# Designing a minibinder against ferredoxin-thioredoxin reductase

The target was the catalytic chain of ferredoxin-thioredoxin reductase.

Target sequence: MIESYSDSFVAMKKFAETYAKRTNTFFCNDLSITQIVLEGLAKHKDEYGAPLCPCRHYDDKSEEVASTYWNCPCVPMRERKECHCMLFLTKDNEFAGSSQTL

Starting binder sequence: SEKKERAKAKRIVAELKKNGYKSISKKDEEALKTFLRKVFKEDGGLSEKDAEVVIEMFESYFKNGNLKSAVDMIEPLMQ

Folding the sequences together gives this model.
Amino acid sequence: MIESYSDSFVAMKKFAETYAKRTNTFFCNDLSITQIVLEGLAKHKDEYGAPLCPCRHYDDKSEEVASTYWNCPCVPMRERKECHCMLFLTKDNEFAGSSQTL
Amino acid sequence: SEKKERAKAKRIVAELKKNGYKSISKKDEEALKTFLRKVFKEDGGLSEKDAEVVIEMFESYFKNGNLKSAVDMIEPLMQ
């Protein structure tokens, strides 16, 4: 990495690492996906005040942030461990890697 | 220690579930934040400054009036 990561990225990375460990989920077997998702979460946190899921289309991101449904960890992840960004994957998911650290 | 903060956080979460997630006192909200700071600093290795960014993420649930989302985020961390 030739430039420093933002405070939001560093925080999202550490949040995700801690959350994965505490929920027994794993990062993608391709950590470049993990990197991209964390960058998107940090960007949305900075721009909209919350880490809105970066892997979905929204007509109005401010409205989606207010609803909290897709704010990471999103409702599908909170309720079913179902992360559509492939950030937090259960062990039986074919795309799950062995890592909980980036 | 995180053990004391975790116990307090568990009581607050149980109370929120019991009252249907209707409201939280400022004191209890700060207690949940204190627990989160300890988790991320002690377990996650974050500096005080970086832990505050994660706390801002948690605070967004309260700003949007969604206490259930706040509980759902924090509850796995209380193990």
């Amino acid at each position: 990495m030739i430039e420093s990561y933002s405070d939001s990225f560093v925080a999202m990375k550490k949040f995700a690492e801690t959350y994965a460990k505490r929920t027994n989920t794993f990062f993608c077997n391709d950590l470049s996906i993990t990197q991209i998702v964390l960058e998107g979460l940090a960007k949305h946190k900075d721009e909209y005040g919350a880490p809105l899921c970066p892997c979905r289309h929204y007509d109005d991101k401010s409205e989606e942030v207010a609803s909290t449904y897709w704010n990471c960890p999103c409702v599908p992840m909170r309720e079913r461990k179902e992360c559509h960004c492939m950030l937090f994957l259960t062990k039986d998911n074919e795309f799950a890697g062995s890592s909980q650290t980036l | 220690s995180e053990k004391k903060e975790r116990a307090k956080a568990k009581r607050i979460v149980a109370e929120l579930k019991k009252n249907g997630y209707k409201s939280i006192s400022k004191k209890d909200e700060e207690a949940l934040k204190t627990f989160l700071r300890k988790v991320f600093k002690e377990d996650g290795g974050l500096s005080e400054k970086d832990a505050e960014v994660v706390i801002e993420m948690f605070e967004s649930y309260f700003k949007n009036g969604n206490l259930k989302s706040a509980v759902d985020m924090i509850e796995p961390l209380m193990q």

However plausible they seem, all structures and binding effects described here were computed, not measured.

## The patch around target T68 and R78

The first trial made Y61->L + N64->W in helix 3 of the starting binder. Y61 had rested against target T68, N71 and R78, with hydrogen bonds to R78 and to the backbone of target N71 and C72. N64 had touched target A66 and T68. The pair was predicted to impair binding, and the start remained the running best. The variant could not be placed reliably on the target. Leucine lacks tyrosine's hydrogen-bonding hydroxyl and tryptophan needs far more room than asparagine, so either could have been responsible.

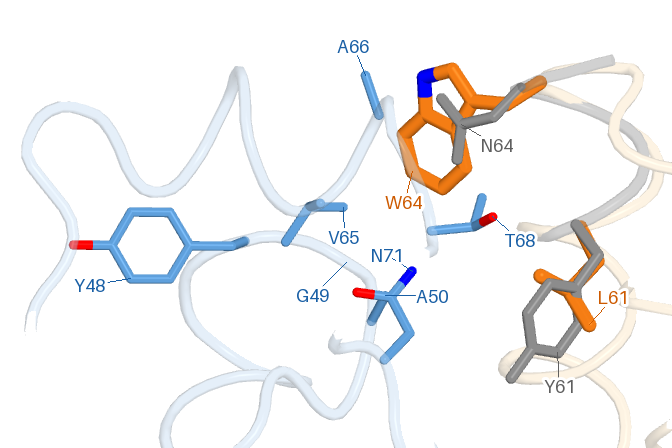
Y61->L + N64->W near target A66, T68 and N71, with old side chains in gray, new ones in orange and target residues in blue. Here and below, any dashes link polar atoms that lie close in one sampled model; the text goes by what most predictions agree on, which may be fewer bonds.

Trial 2 combined N64->D + D72->N. Binder N64 had lain against target A66 and T68, and D72, in helix 4, against target R78. Predicted binding was severely impaired, and the pair was dropped. No dependable bound arrangement emerged. Removing a negative charge beside an arginine may have been costly, but that could not be separated from adding one at position 64.

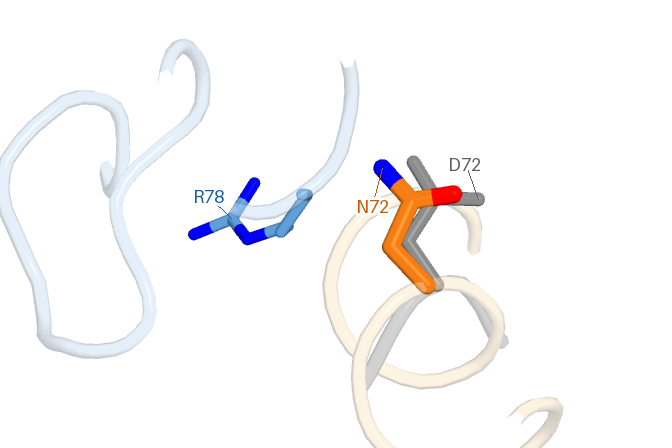
D72->N beside target R78, with the variant laid onto the earlier design's pose.

## Charged target residues R22, R78 and D7

In trial 3, D43->M + K49->M replaced the binder's salt-bridge partners for target R22 (D43, helix 2) and target D7 (K49, helix 3). This was predicted to impair binding and was not kept. M43 leaned on R22, while M49 found no lasting contact. Methionine can lie along an arginine but cannot pair with a charge, so the loss of either bridge, or both, probably mattered.

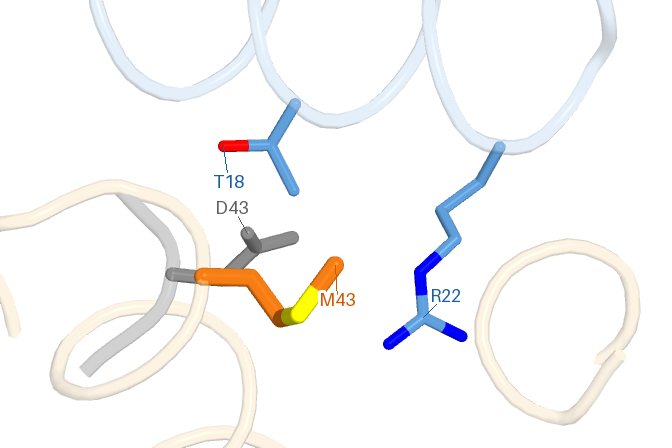
D43->M with target T18 and R22.

Trial 4 made D43->Y + S69->D. Binder D43 had paired with target R22, and S69, in helix 4, had hydrogen-bonded to target R78. The replacements impaired predicted binding, leaving the running best unchanged. The modelled complex was too uncertain to reveal new contacts or to divide the blame.

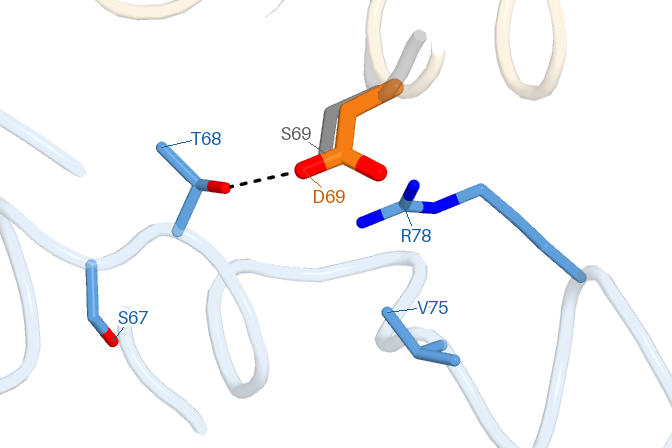
S69->D among target S67, T68, V75 and R78.

Trial 5, D72->E, lengthened the acidic binder side chain that rested on target R78. Binding was predicted to stay about the same, and D72 was retained. The glutamate formed a salt bridge with R78 but also came close to the negatively charged target E79. Attraction and repulsion may have roughly cancelled, which is a reason to examine the neighbours of any charge pair.

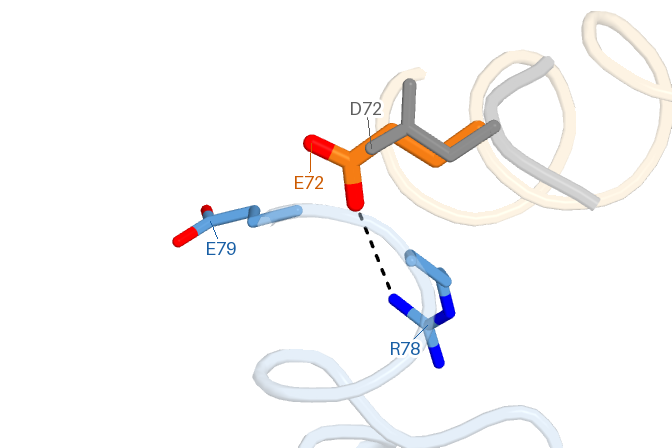
D72->E next to target R78 and E79.

Trial 6 introduced D50->L in helix 3, where the binder's aspartate had sat near the like charge of target D7. It was predicted to improve binding and became the running best. L50 settled against target D7 and V10. The replacement probably relieved repulsion and added nonpolar contact at once, although the trial could not show how much each contributed.

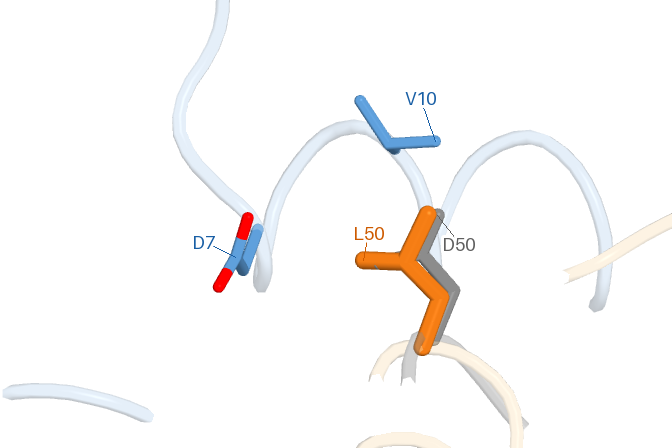
D50->L with target D7 and V10.

## Binder helices 3 and 4

Trial 7 tested S69->V. In the running best, which now carried L50, the serine had hydrogen-bonded to target T68 and R78. Valine was predicted to impair binding greatly and was discarded. It only grazed those residues, and binder N66 also lost its hydrogen bond to T68. A branched side chain without a hydroxyl seemed poorly suited to this polar site.

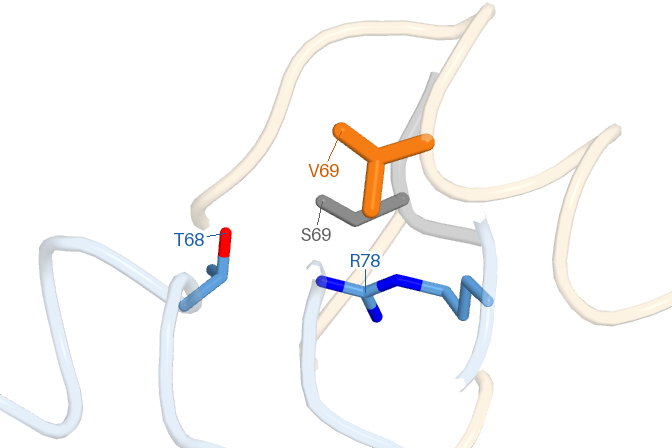
S69->V beside target T68 and R78.

Trial 8 made V53->I in helix 3, where valine had contacted target D7, A11 and K45. Predicted binding improved, and I53 joined L50 in the running best. The isoleucine lay against target D7, S8 and A11. Nearby, binder V54 gained contact with target F15, and binder E56 now packed against target K45. One extra carbon apparently improved the fit along this stretch of helix while preserving its nonpolar character.

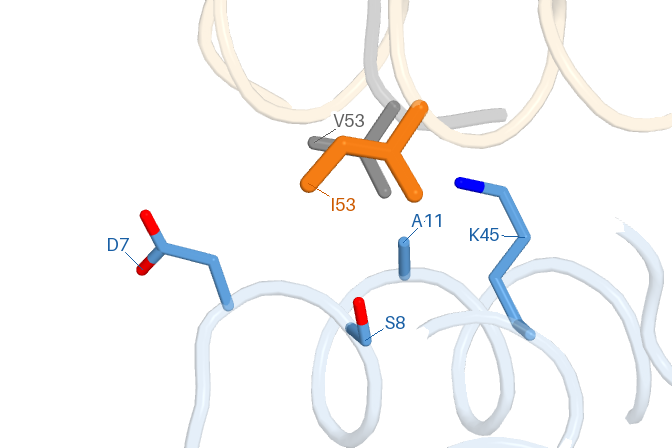
V53->I among target D7, S8, A11 and K45.

Trial 9 applied S69->D alone, replacing the hydroxyl that had bonded to target T68 and R78. The prediction was impaired binding, so serine stayed. The aspartate kept a hydrogen bond to T68 and lay against R78 in a salt bridge. However, binder Y61 no longer packed against R78, nor binder E56 against target K45. The new charge pair may have come at the expense of the surrounding fit.

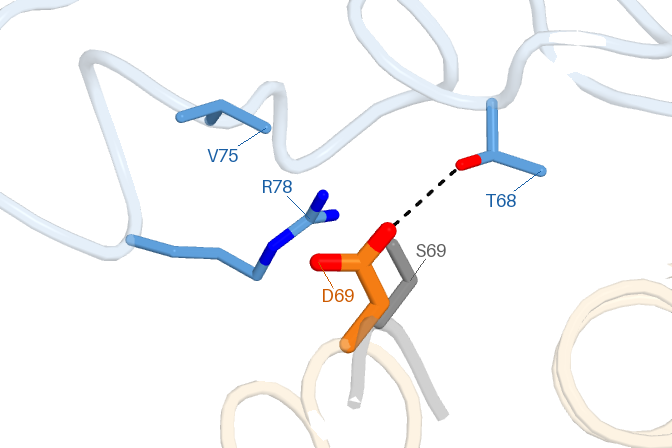
S69->D with target T68, V75 and R78.

## The surface around target R22

In trial 10, D43->A reduced the binder's salt-bridge partner for target R22 to a methyl side chain. This was predicted to impair binding and was not carried forward. Alanine scarcely reached R22. As a single replacement, it gave clearer evidence that the acidic group was useful, in agreement with the earlier pairs containing methionine or tyrosine here.

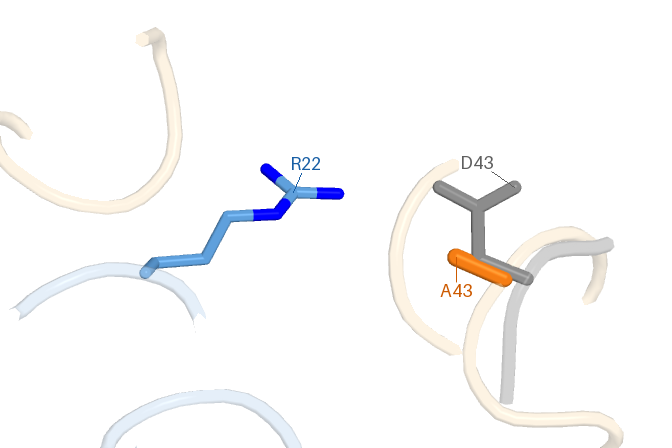
D43->A beside target R22.

Trial 11 changed the binder's C-terminal end with L77->V + Q79->M. L77 had rested on target Y19 and R22, and both binder residues had made backbone hydrogen bonds with R22. Together the replacements impaired predicted binding, and neither was kept. V77 retained the backbone bond but lost the packing, while M79 only brushed R22. Packing also disappeared between binder V54 and target F15, and between binder Y61 and target R78. Valine may have been too short, though its effect was not isolated.

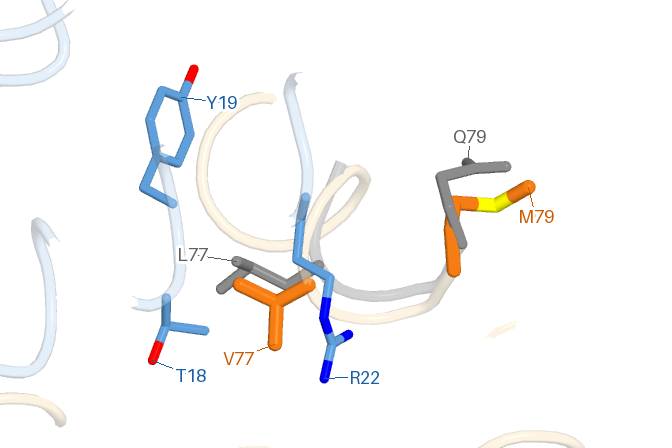
L77->V + Q79->M near target T18, Y19 and R22.

## Target T68 and the lysines K14 and K45

Trial 12 made S69->H, putting a ring where the binder's serine had hydrogen-bonded to target T68 and R78. Binding was predicted to be strongly impaired, and the running best stood. Histidine bonded to T68 but not R78. Binder E56, M57 and Y61 lost their packing against target K45, M12 and R78, respectively. Taken with valine and aspartate, this suggested that position 69 needed both small size and hydrogen bonding.

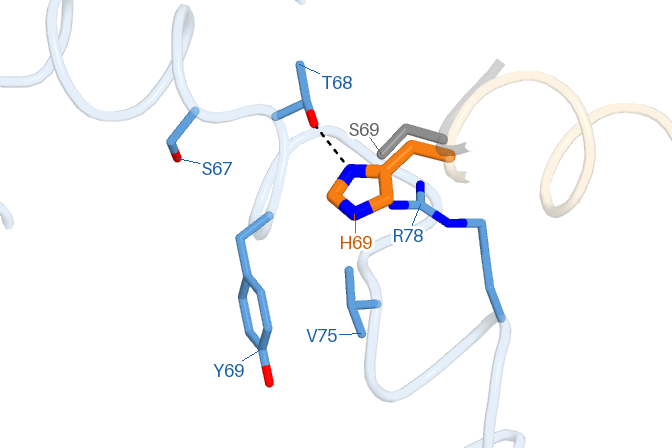
S69->H among target S67, T68, Y69, V75 and R78.

Trial 13 paired G44->Y + N66->T. G44, in helix 2, had made a backbone hydrogen bond with target K14, and the binder's loop residue N66 had bonded to target T68. The pair was predicted to impair binding severely and was set aside. With no trustworthy placement of the binder, contacts could not explain why. The bulk of tyrosine and the shorter reach of threonine were both possible causes.

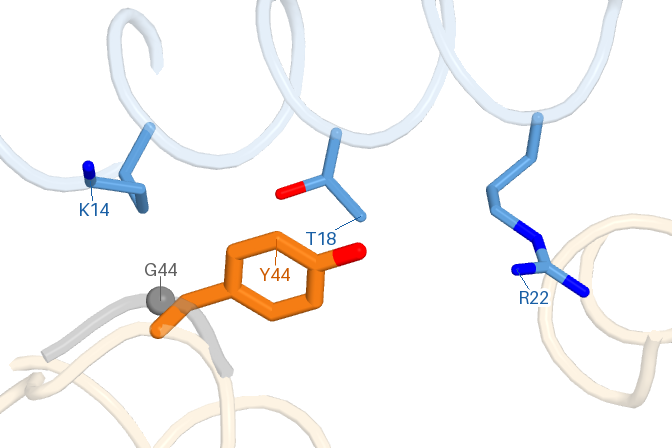
G44->Y with target K14, T18 and R22.

Trial 14 brought E56->W + N64->Y into helix 3. E56 had lain against target K45 in a salt bridge, and N64 had touched target A66 and T68. A large impairment of binding was predicted, so both original residues stayed. The bound geometry was again uncertain. Every variant at position 64 had fared poorly, but each carried a second replacement, and here the removal of the charge at position 56 might have been enough.

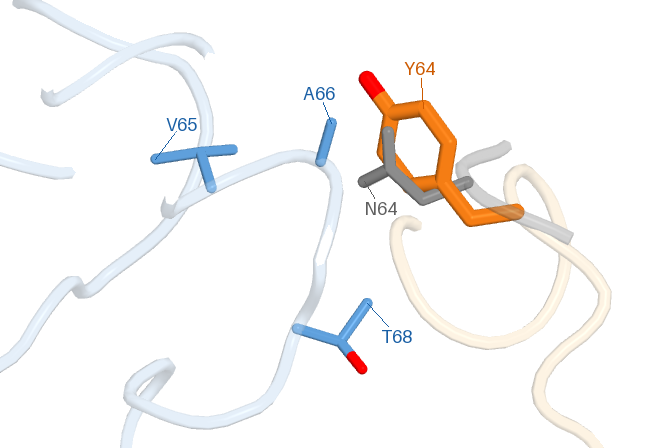
N64->Y near target V65, A66 and T68.

Trial 15 tested Y61->S. The binder's tyrosine had contacted target T68, N71 and R78, hydrogen-bonding to R78 and the backbone of target N71 and C72. Serine was predicted to impair binding and was not adopted. It made only glancing contact with T68. Binder M73 gained contact with R78, but binder I53 and E56 lost their packing against target S8 and K45, respectively. A hydroxyl alone seemed insufficient without the ring that filled the space and carried it to the target backbone.

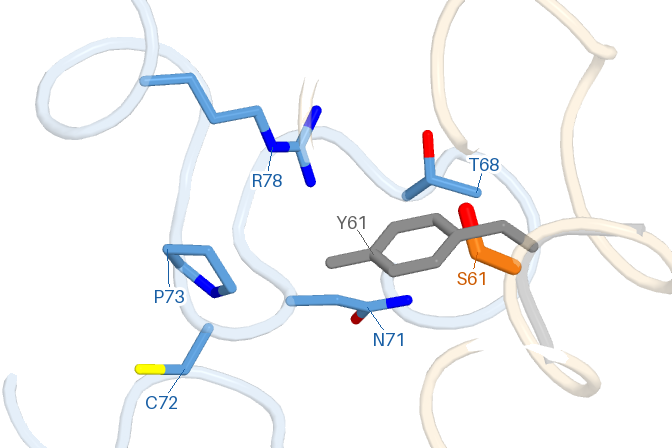
Y61->S with target T68, N71, C72, P73 and R78.

Trial 16 made K41->I + G44->E in helix 2. K41 had made no consistent contact with the target, while G44 had formed a backbone hydrogen bond with target K14. The pair was predicted to improve binding, and both replacements entered the running best. E44 lay against target K14 and T18, I41 had no stable partner on the target, and binder L77 lost contact with target Y19. Glutamate may have helped by adding surface near a positive charge, although no salt bridge appeared. Either replacement might also have acted through the binder's own fold, so the credit belonged to the pair.

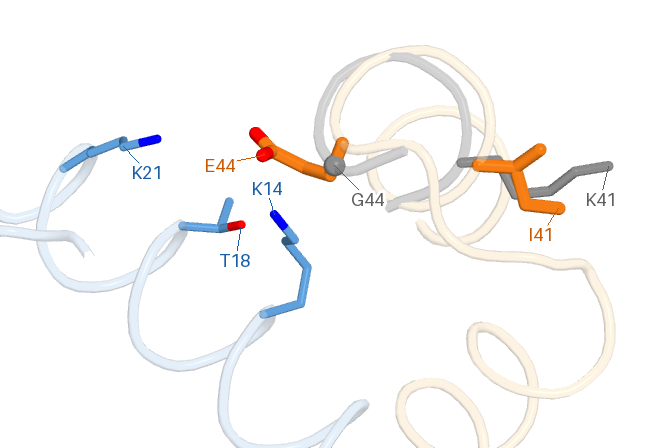
K41->I + G44->E with target K14, T18 and K21.

Trial 17 placed S60->P in helix 3, where serine had only skimmed target G49 and A50. Predicted binding was essentially unchanged, and S60 was kept. Proline lightly brushed target A50, V65, T68 and N71. Binder N64 gained a hydrogen bond to the backbone of target A66, and binder M73 gained contact with target R78. In exchange, binder F40 and I53 lost contact with target K14 and S8, respectively, and binder Y61 lost its bond to the backbone of target N71. Proline often distorts a helix, but here the gains and losses appeared to balance.

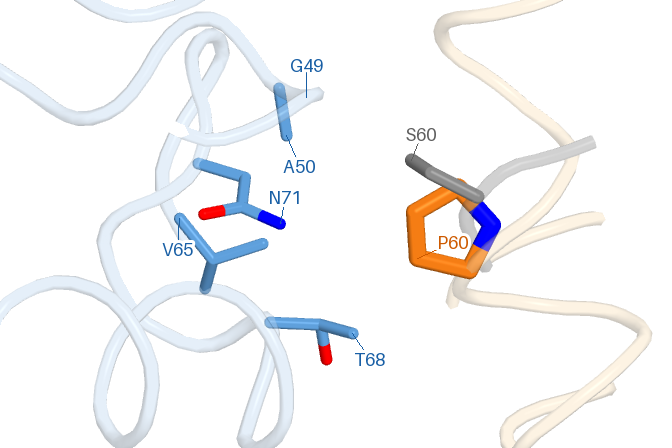
S60->P among target G49, A50, V65, T68 and N71.

## The interface as a whole

The overall best design came from trial 16 and carried K41->I + G44->E + D50->L + V53->I. It was predicted to bind far better than the start, and its interface was modelled with confidence.

Final binder sequence: SEKKERAKAKRIVAELKKNGYKSISKKDEEALKTFLRKVFIEDEGLSEKLAEIVIEMFESYFKNGNLKSAVDMIEPLMQ

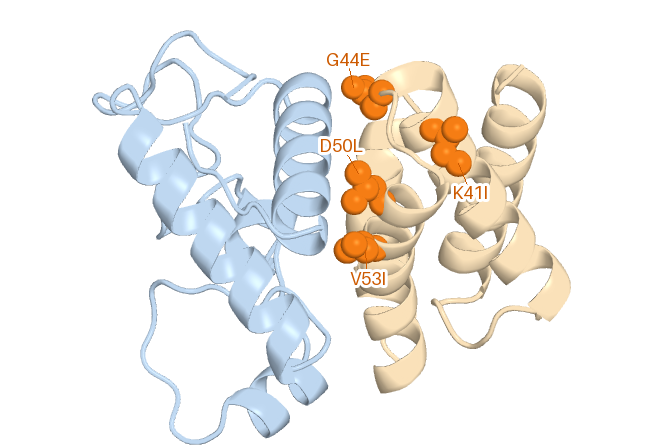
The final complex, with the target in pale blue, the binder in pale orange and the side chains that differ from the start as orange spheres.

The predictions favored a nonpolar binder face along the target helix that bore D7, V10, A11 and F15. Leucine was preferred to aspartate at binder position 50, and isoleucine to valine at 53. Binder F40, V54, M57 and M73 surrounded target F15, though no trial tested alternatives to them.

Near target T68 and R78, the predictions favored the long aromatic reach of binder Y61 and the small hydroxyl side chain of S69, with N64 and N66 making further contacts. Aspartate and glutamate served about equally at binder position 72. Beside target K14 and T18, binder E44 was favored in combination with I41.

Binder K49 and E56 supplied opposite charges for target D7 and K45, and binder L77 and Q79 met target R22, but these residues were only replaced in pairs. Aspartate was preferred to alanine at binder position 43, although its bridge to R22 was not among the final design's contacts.

The predictions argued against an acid at binder position 50, a short side chain at 61, and valine, aspartate or histidine at 69. Pairs that introduced large aromatic residues at 43, 44, 56 or 64 also fared poorly. A new salt bridge was not enough to improve predicted binding when it came with a nearby like charge or a loss of packing elsewhere.